Side chain substitutions in a nanobody against a cyanobacterial four helix bundle

The starting design is a nanobody that lies along the last helix of its target, a four helix bundle protein from Cyanophyceae. Structures and binding changes alike are computational predictions, not observations.

Target sequence: MRSGTSIGANVEEAQNAESKPDFIHKMSISLKEARETNYWLKILIATEKQLEPRLVPLLNESNELISILHAIIKNSKAKN

Starting nanobody, numbered sequentially like the target: QVQLQESGGGLVQAGGSLRLSCAASGGPISRYIMGWFRQAPGKEREFVAASGRVRGTTYYADSVRGRFTISRDNAKNTVYLEMNSLKPEDTAVYYCAAFEQRVTPGGGITLIEFWGQGTQVTVSS

Structure prediction before any mutation:
């Protein structure tokens, strides 16, 4: 079994949330943190181009996390 | 353009197991973030599980963590949700989703969403 991975304490905390509004709030905080990480990775790649091959995989992971968190937040608002 | 078809739902007793399948056509699942969501009558849709494409990292809602497993079979172009230790609270329509990342003209990223029609899972006590 692949482990379920949470980046940052807020993502893990949101996964433990019991109410829908609390869950969305915690996921939104985690999204903000993921975007900040992504921003700093872009800056590092731009300023230390020799690090790019090592940092691009991390950037891709952060982009994916941002996308997943966004999808979770957006699609947990739909109601029957 | 990718199309998703869920199957494997049904009636199962509490404590039982079920495996859902999500067959994809029109595009390889390796291009997408894949996810499962569910919606019970009168409730809002909620996240269940997701599988990233970059490293295959999996993500789970707390309510299913340790009981459900998302997996991919690229050769069959199919995503699975293995559900164990099922509870009546797991009763819902389960939807498979694919998310394609697109780069915007401004350099940001948006998601294009593709959804299946859903499959009913009913857990009796």
């Amino acid at each position: 079994m692949r482990s379920g991975t949470s980046i940052g304490a807020n993502v893990e905390e949101a996964q433990n949330a019991e109410s829908k509004p609390d869950f969305i709030h915690k996921m939104s905080i985690s999204l903000k943190e993921a975007r900040e990480t992504n921003y700093w990775l872009k800056i590092l790649i731009a300023t230390e181009k020799q690090l790019e091959p090592r940092l691009v995989p991390l950037l891709n992971e952060s982009n994916e996390l941002i996308s997943i968190l966004h999808a979770i937040i957006k699609n947990s608002k739909a109601k029957n | 353009q990718v199309q998703l078809q869920e199957s494997g739902g049904g009636l199962v007793q509490a404590g039982g197991s079920l495996r859902l399948s999500c067959a994809a056509s029109g595009g390889p699942i390796s291009r997408y973030i894949m996810g499962w969501f569910r919606q019970a009558p009168g409730k809002e849709r909620e996240f269940v599980a997701a599988s990233g494409r970059v490293r295959g990292t999996t993500y789970y809602a707390d309510s299913v963590r340790g009981r459900f497993t998302i997996s991919r079979d690229n050769a069959k172009n199919t995503v699975y949700l293995e559900m164990n230790s099922l509870k009546p609270e797991d009763t819902a329509v389960y939807y498979c989703a694919a998310f394609e990342q697109r780069v915007t003209p401004g350099g940001g990223i948006t998601l294009i969403e593709f959804w299946g029609q859903g499959t009913q899972v009913t857990v009796s006590s």

In CDR2, the binder's Arg55 pairs with the target's Glu61, and the backbone of Arg53 and Val54 hydrogen bonds to the target's Glu64. The binder's Ile33 and Tyr59 rest on the target's Ile68. CDR3 follows the helix from Asn63 to Asn75, while framework residues cover the target's Ile72 and Asn75. Each round alters the template, meaning the best design so far.

The first round changes arginine 53 to isoleucine in CDR2 and isoleucine 112 to threonine in CDR3. The model predicts improved binding. Position 53 keeps its backbone hydrogen bond to the target's Glu64, and position 112 makes no steady contact in either form. Elsewhere, the binder's Val54 gains packing on the target's Glu61, Gln101 shifts its packing from Ser67 to Asn63, and the Gly107 backbone bonds to the target's Lys42. The benefit may be indirect and cannot be assigned to either substitution. Both enter the template.

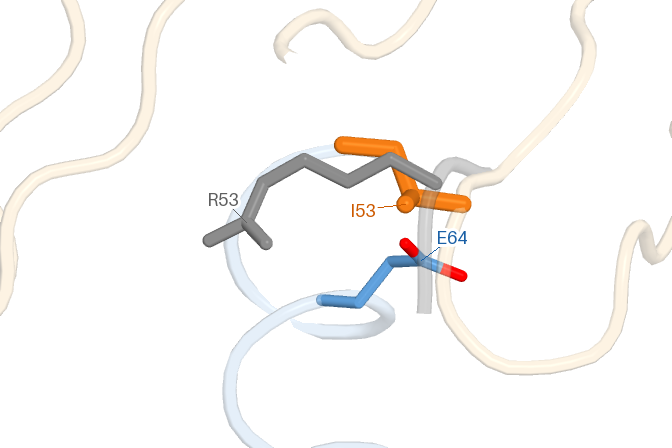
Arginine 53 to isoleucine beside the target's Glu64, with the old side chain gray, the new one orange and target residues blue. In every panel, a dashed line is a polar contact in that particular model; a bond that most other predictions lack is treated as absent in the text.

Next come glycine 107 to leucine and glutamate 113 to arginine, both in CDR3. For this variant, predicted binding strength falls sharply, and no reliable pose emerges. In the template, Gly107 bonds to the target's Lys42, while Glu113 forms a salt bridge with Lys74 and a hydrogen bond with Asn75. Arginine would put like charges together, and leucine could strain the loop, but their effects are not separated.

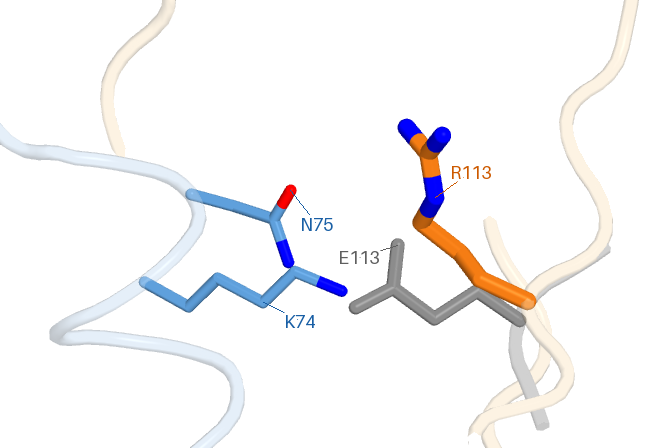
Glutamate 113 to arginine, laid onto the earlier pose, near the target's Lys74 and Asn75.

Following isoleucine 33 to histidine in CDR1 and glycine 52 to threonine in CDR2, the modelled complex shows impaired binding. His33 still touches the target's Glu64 and Ile68, and Thr52 packs on Ile68, which glycine only grazed. Some packing is gained nearby, but the binder's Val54 and Glu113 lose theirs on the target's Glu61 and Lys74. Two larger, more polar residues may fit poorly around Ile68.

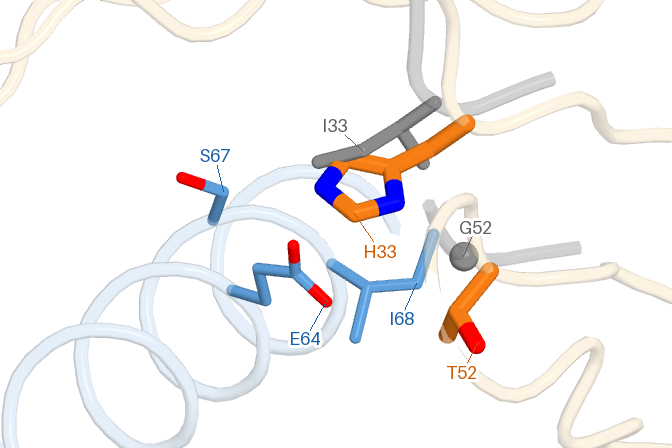
Isoleucine 33 to histidine and glycine 52 to threonine, with the target's Glu64, Ser67 and Ile68.

With arginine 55 to asparagine and glutamate 113 to tyrosine, the target is expected to be bound far more weakly than by the template. The model cannot place this binder with confidence. Neutral residues replace the partners of the target's Glu61 and Lys74, so losing salt bridges at both ends of the helical face is a plausible cause.

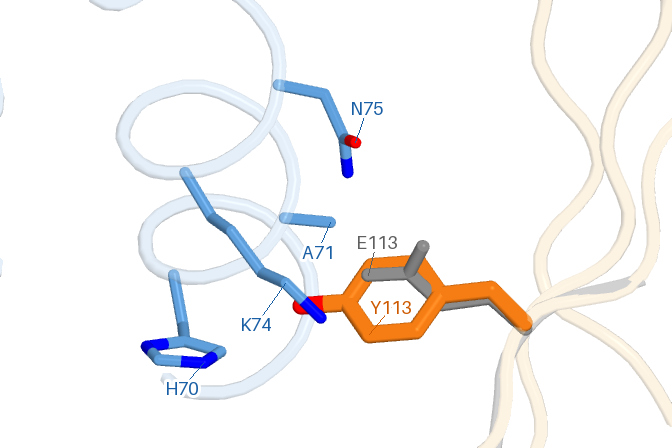
Glutamate 113 to tyrosine, laid onto the earlier pose, among the target's His70, Ala71, Lys74 and Asn75.

For isoleucine 33 to tyrosine with arginine 55 to tyrosine, the model reports greatly impaired binding, again without a dependable pose. One ring replaces a compact side chain against the target's Glu64 and Ile68, and the other removes the charge facing Glu61. Either could be responsible.

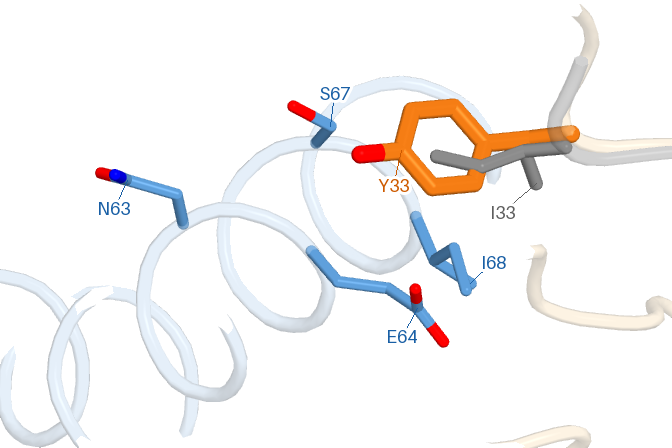
Isoleucine 33 to tyrosine near the target's Asn63, Glu64, Ser67 and Ile68.

With isoleucine 33 to tyrosine alone, computed binding strength drops steeply. Tyr33 keeps the target's Glu64 and Ile68 and adds Ser67, but the binder's Val54, Gln101 and Gly107 lose the contacts they gained in the first round. The ring probably crowds the neighboring loops, and this substitution could by itself account for much of the previous result.

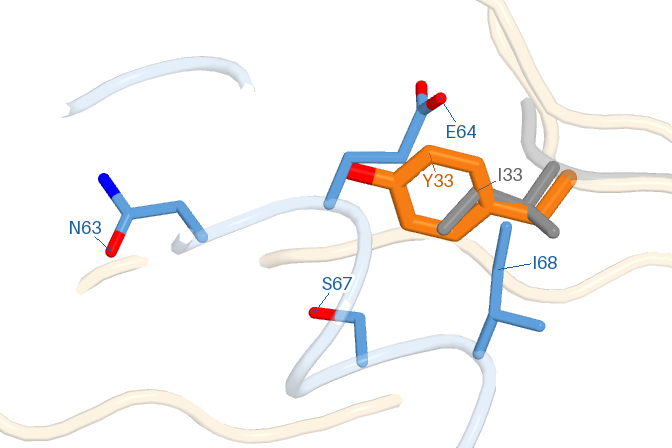
Isoleucine 33 to tyrosine as a single substitution, with the target's Asn63, Glu64, Ser67 and Ile68.

After arginine 55 to tryptophan and phenylalanine 99 to leucine in CDR3, the complex shows weaker predicted binding. Trp55 spreads over the target's Pro57, Leu58 and Glu61 but cannot keep the salt bridge, while Leu99 still touches Ala71. The pose shifts: the binder's Tyr59 gains a hydrogen bond to the target's Glu64, but framework Arg45 and Phe47 each lose one, to Asn75 and Ser76. The wider nonpolar contact apparently does not repay these losses.

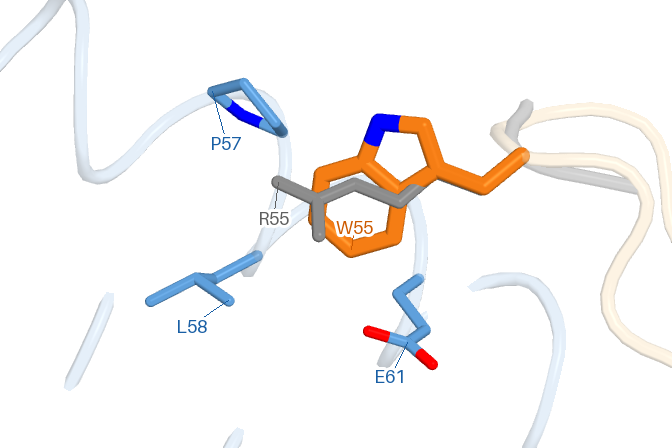
Arginine 55 to tryptophan, with the old binder laid onto the new pose, beside the target's Pro57, Leu58 and Glu61.

Following valine 54 to isoleucine, the target is predicted to be bound better than by the template. Both residues pack on the target's Asn60, Glu61 and Glu64 and bond to Glu64 through the backbone. With no new partner to explain the gain, the likely reason is that one extra carbon fills the same space more snugly. Ile54 joins the template.

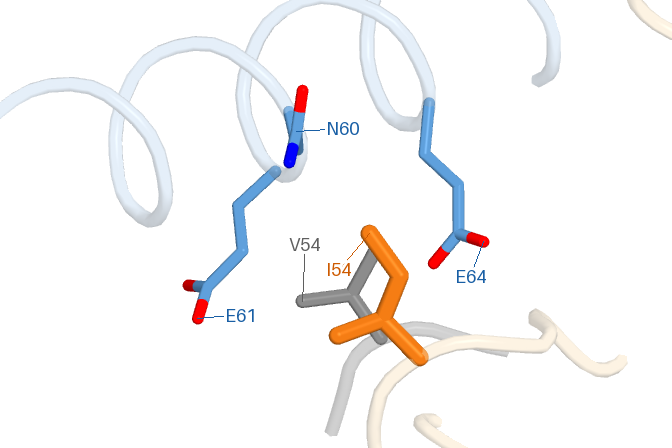
Valine 54 to isoleucine against the target's Asn60, Glu61 and Glu64.

The prediction for isoleucine 33 to methionine with isoleucine 53 to phenylalanine is impaired binding. Met33 adds the target's Ser67 to the existing contacts with Glu64 and Ile68, and Phe53 packs on Glu64 while keeping the backbone bond. These added contacts do not explain the decline, though flexible methionine may cost more to hold in place.

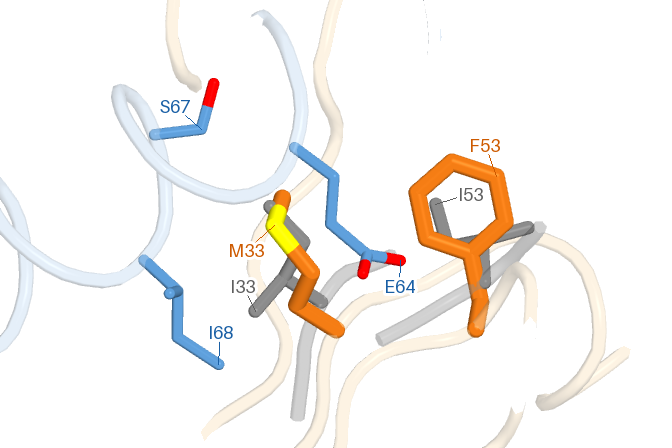
Isoleucine 33 to methionine and isoleucine 53 to phenylalanine, with the target's Glu64, Ser67 and Ile68.

For the isoleucine 54 to serine variant, modelled binding strength shrinks. Serine keeps the backbone bond and adds another hydrogen bond to the target's Glu64, but gives up the packing on Asn60, Glu61 and Glu64. The order of isoleucine, valine, then serine suggests that covering these polar residues' carbon atoms is worth more than an extra bond to them.

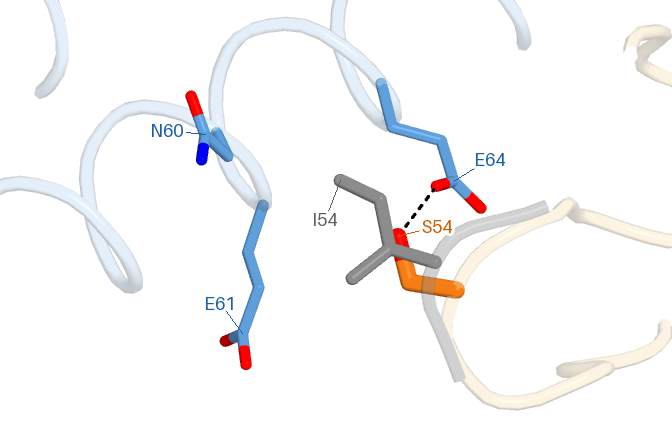
Isoleucine 54 to serine beside the target's Asn60, Glu61 and Glu64.

Following isoleucine 33 to leucine and leucine 111 to asparagine in CDR3, the computed complex shows much poorer binding. Leu33 keeps the target's Glu64 and Ile68 and also reaches Ser67. Asn111 still touches Ser67 and bonds to its backbone, but leaves Ala71. Lost nonpolar cover on Ala71 and altered branching at position 33 may both contribute.

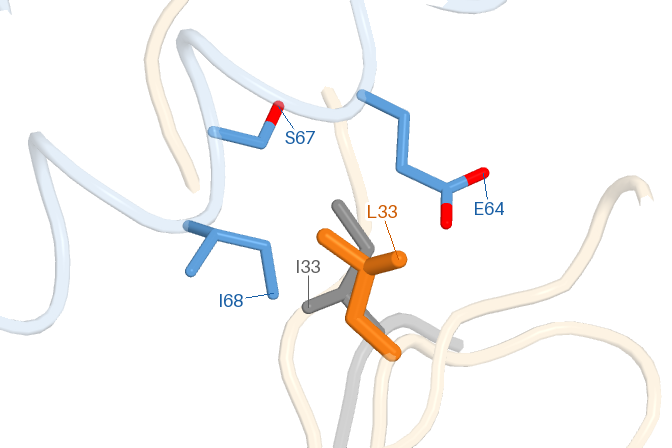
Isoleucine 33 to leucine with the target's Glu64, Ser67 and Ile68.

With glycine 52 to asparagine, the target is expected to be held less well than by the template. Glycine only skims the target's Glu64 and Ile68, whereas asparagine presses on Glu64 without gaining a hydrogen bond. Together with the threonine variant, this suggests that CDR2 needs either the clearance or the backbone freedom of glycine.

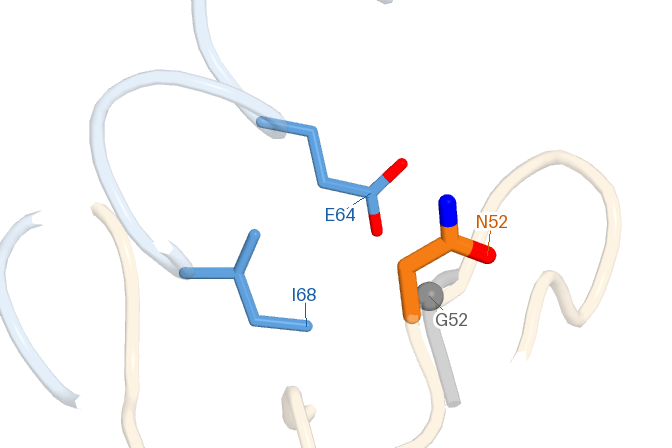
Glycine 52 to asparagine near the target's Glu64 and Ile68.

For isoleucine 53 to arginine with tyrosine 59 to aspartate, the model gives greatly impaired binding and no trustworthy pose. Arg53 bonded to the target's Glu64 in the starting design, so suspicion falls more on Asp59, which puts a short, charged side chain where a ring covered the target's Leu65 and Ile68.

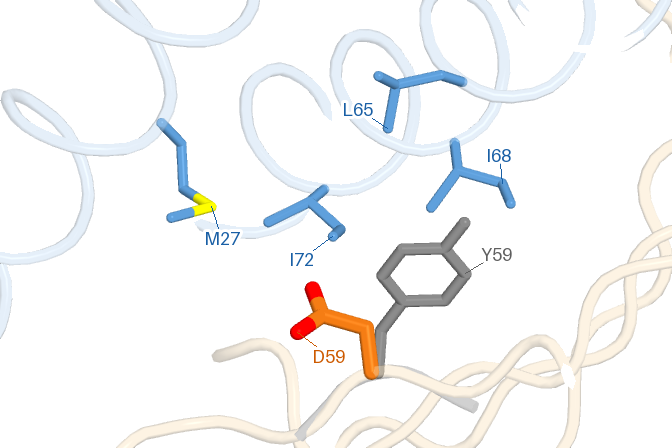
Tyrosine 59 to aspartate, laid onto the earlier pose, with the target's Met27, Leu65, Ile68 and Ile72.

For the phenylalanine 99 to glutamine variant, predicted binding strength falls a long way. Gln99 leaves the target's Ala71 to touch Ser67 and bond to its backbone. The binder's Leu111 also moves from Ala71 to His70, and its Phe47 loses the target's Phe23, while framework Arg65 gains a bond to the target's Gln15. Small, nonpolar Ala71 seems to need a hydrophobic cover that the new polar contacts cannot replace.

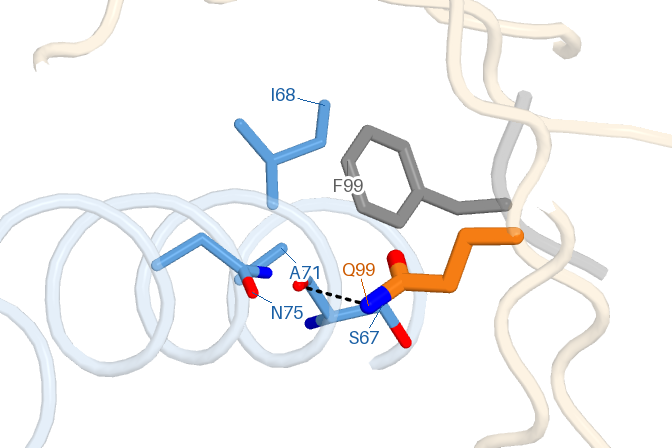
Phenylalanine 99 to glutamine among the target's Ser67, Ile68, Ala71 and Asn75.

After tyrosine 59 to alanine, the modelled complex shows far weaker binding. Alanine reaches neither Leu65 nor Ile68 on the target, and the binder's Phe47 and Leu111 lose their packing on the target's Phe23 and Ala71. The tyrosine ring appears both to cover a hydrophobic patch and to steady the wider interface.

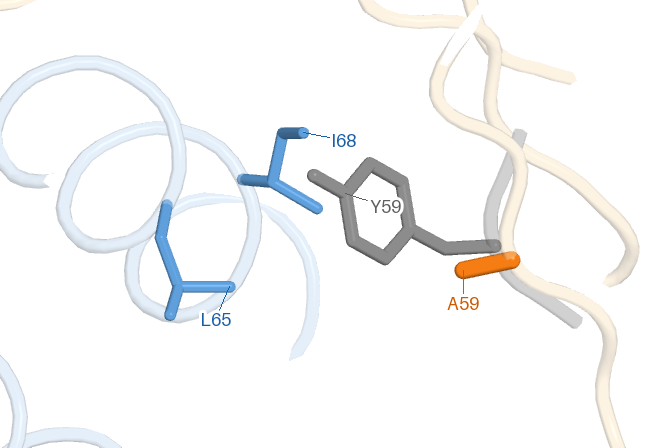
Tyrosine 59 to alanine facing the target's Leu65 and Ile68.

Following alanine 50 to tyrosine and tyrosine 59 to phenylalanine, both in CDR2, the target is predicted to be bound worse than by the template. Tyr50 packs on the target's Ile68 and Ile72, where alanine only brushed Ile68. Phe59 leaves Leu65 and Ile68 for the target's Val11, Gln15, Met27 and Ile72, and the binder's Leu111 loses Ala71. The new ring may displace its neighbor, though the missing hydroxyl could also matter.

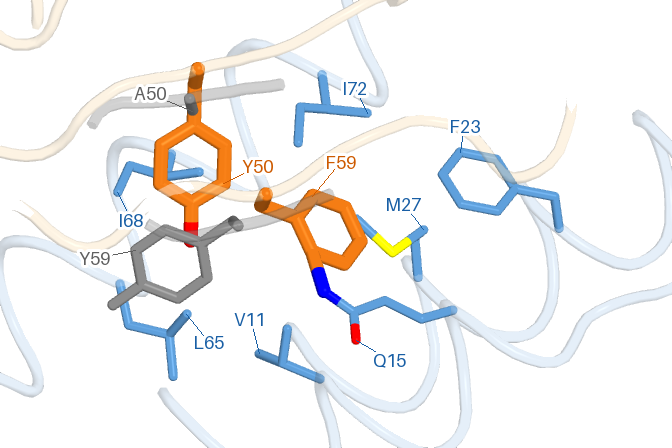
Alanine 50 to tyrosine and tyrosine 59 to phenylalanine, with the target's Val11, Gln15, Phe23, Met27, Leu65, Ile68 and Ile72.

The best design overall carries arginine 53 to isoleucine, valine 54 to isoleucine and isoleucine 112 to threonine. It is predicted to bind far better than the starting design, with a confidently modelled interface.

Final nanobody: QVQLQESGGGLVQAGGSLRLSCAASGGPISRYIMGWFRQAPGKEREFVAASGIIRGTTYYADSVRGRFTISRDNAKNTVYLEMNSLKPEDTAVYYCAAFEQRVTPGGGITLTEFWGQGTQVTVSS

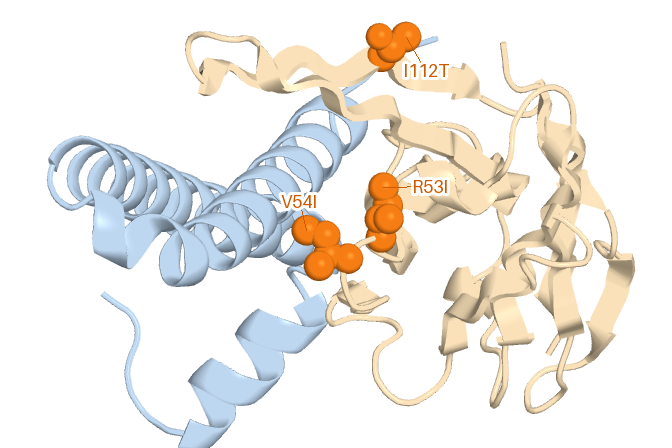
The whole final complex, with the target pale blue, the binder pale orange and the side chains that differ from the start as orange spheres.

Against this target, the predictions favor well fitted hydrophobic cover along the last helix: the binder's Ile33 and Tyr59 on the target's Ile68, Tyr59 also on Leu65, and Phe99 and Leu111 on Ala71. Single substitutions support isoleucine at 33, tyrosine at 59 and phenylalanine at 99. In CDR2, they favor glycine at 52 and isoleucine at 54, with backbone bonds to the target's Glu64. The binder's Arg55 and Glu113 appear worth keeping opposite the target's Glu61 and Lys74, although neither was changed alone. Framework Phe37, Arg45, Phe47 and Trp115, never varied, hold the target's Ile72 to Ser76 region.

The predictions disfavor added bulk around the target's Ile68, removal of the flanking salt bridges, and trading nonpolar packing for a hydrogen bond. Touching more target residues is no guide by itself, since the favored substitutions keep the partners they already had.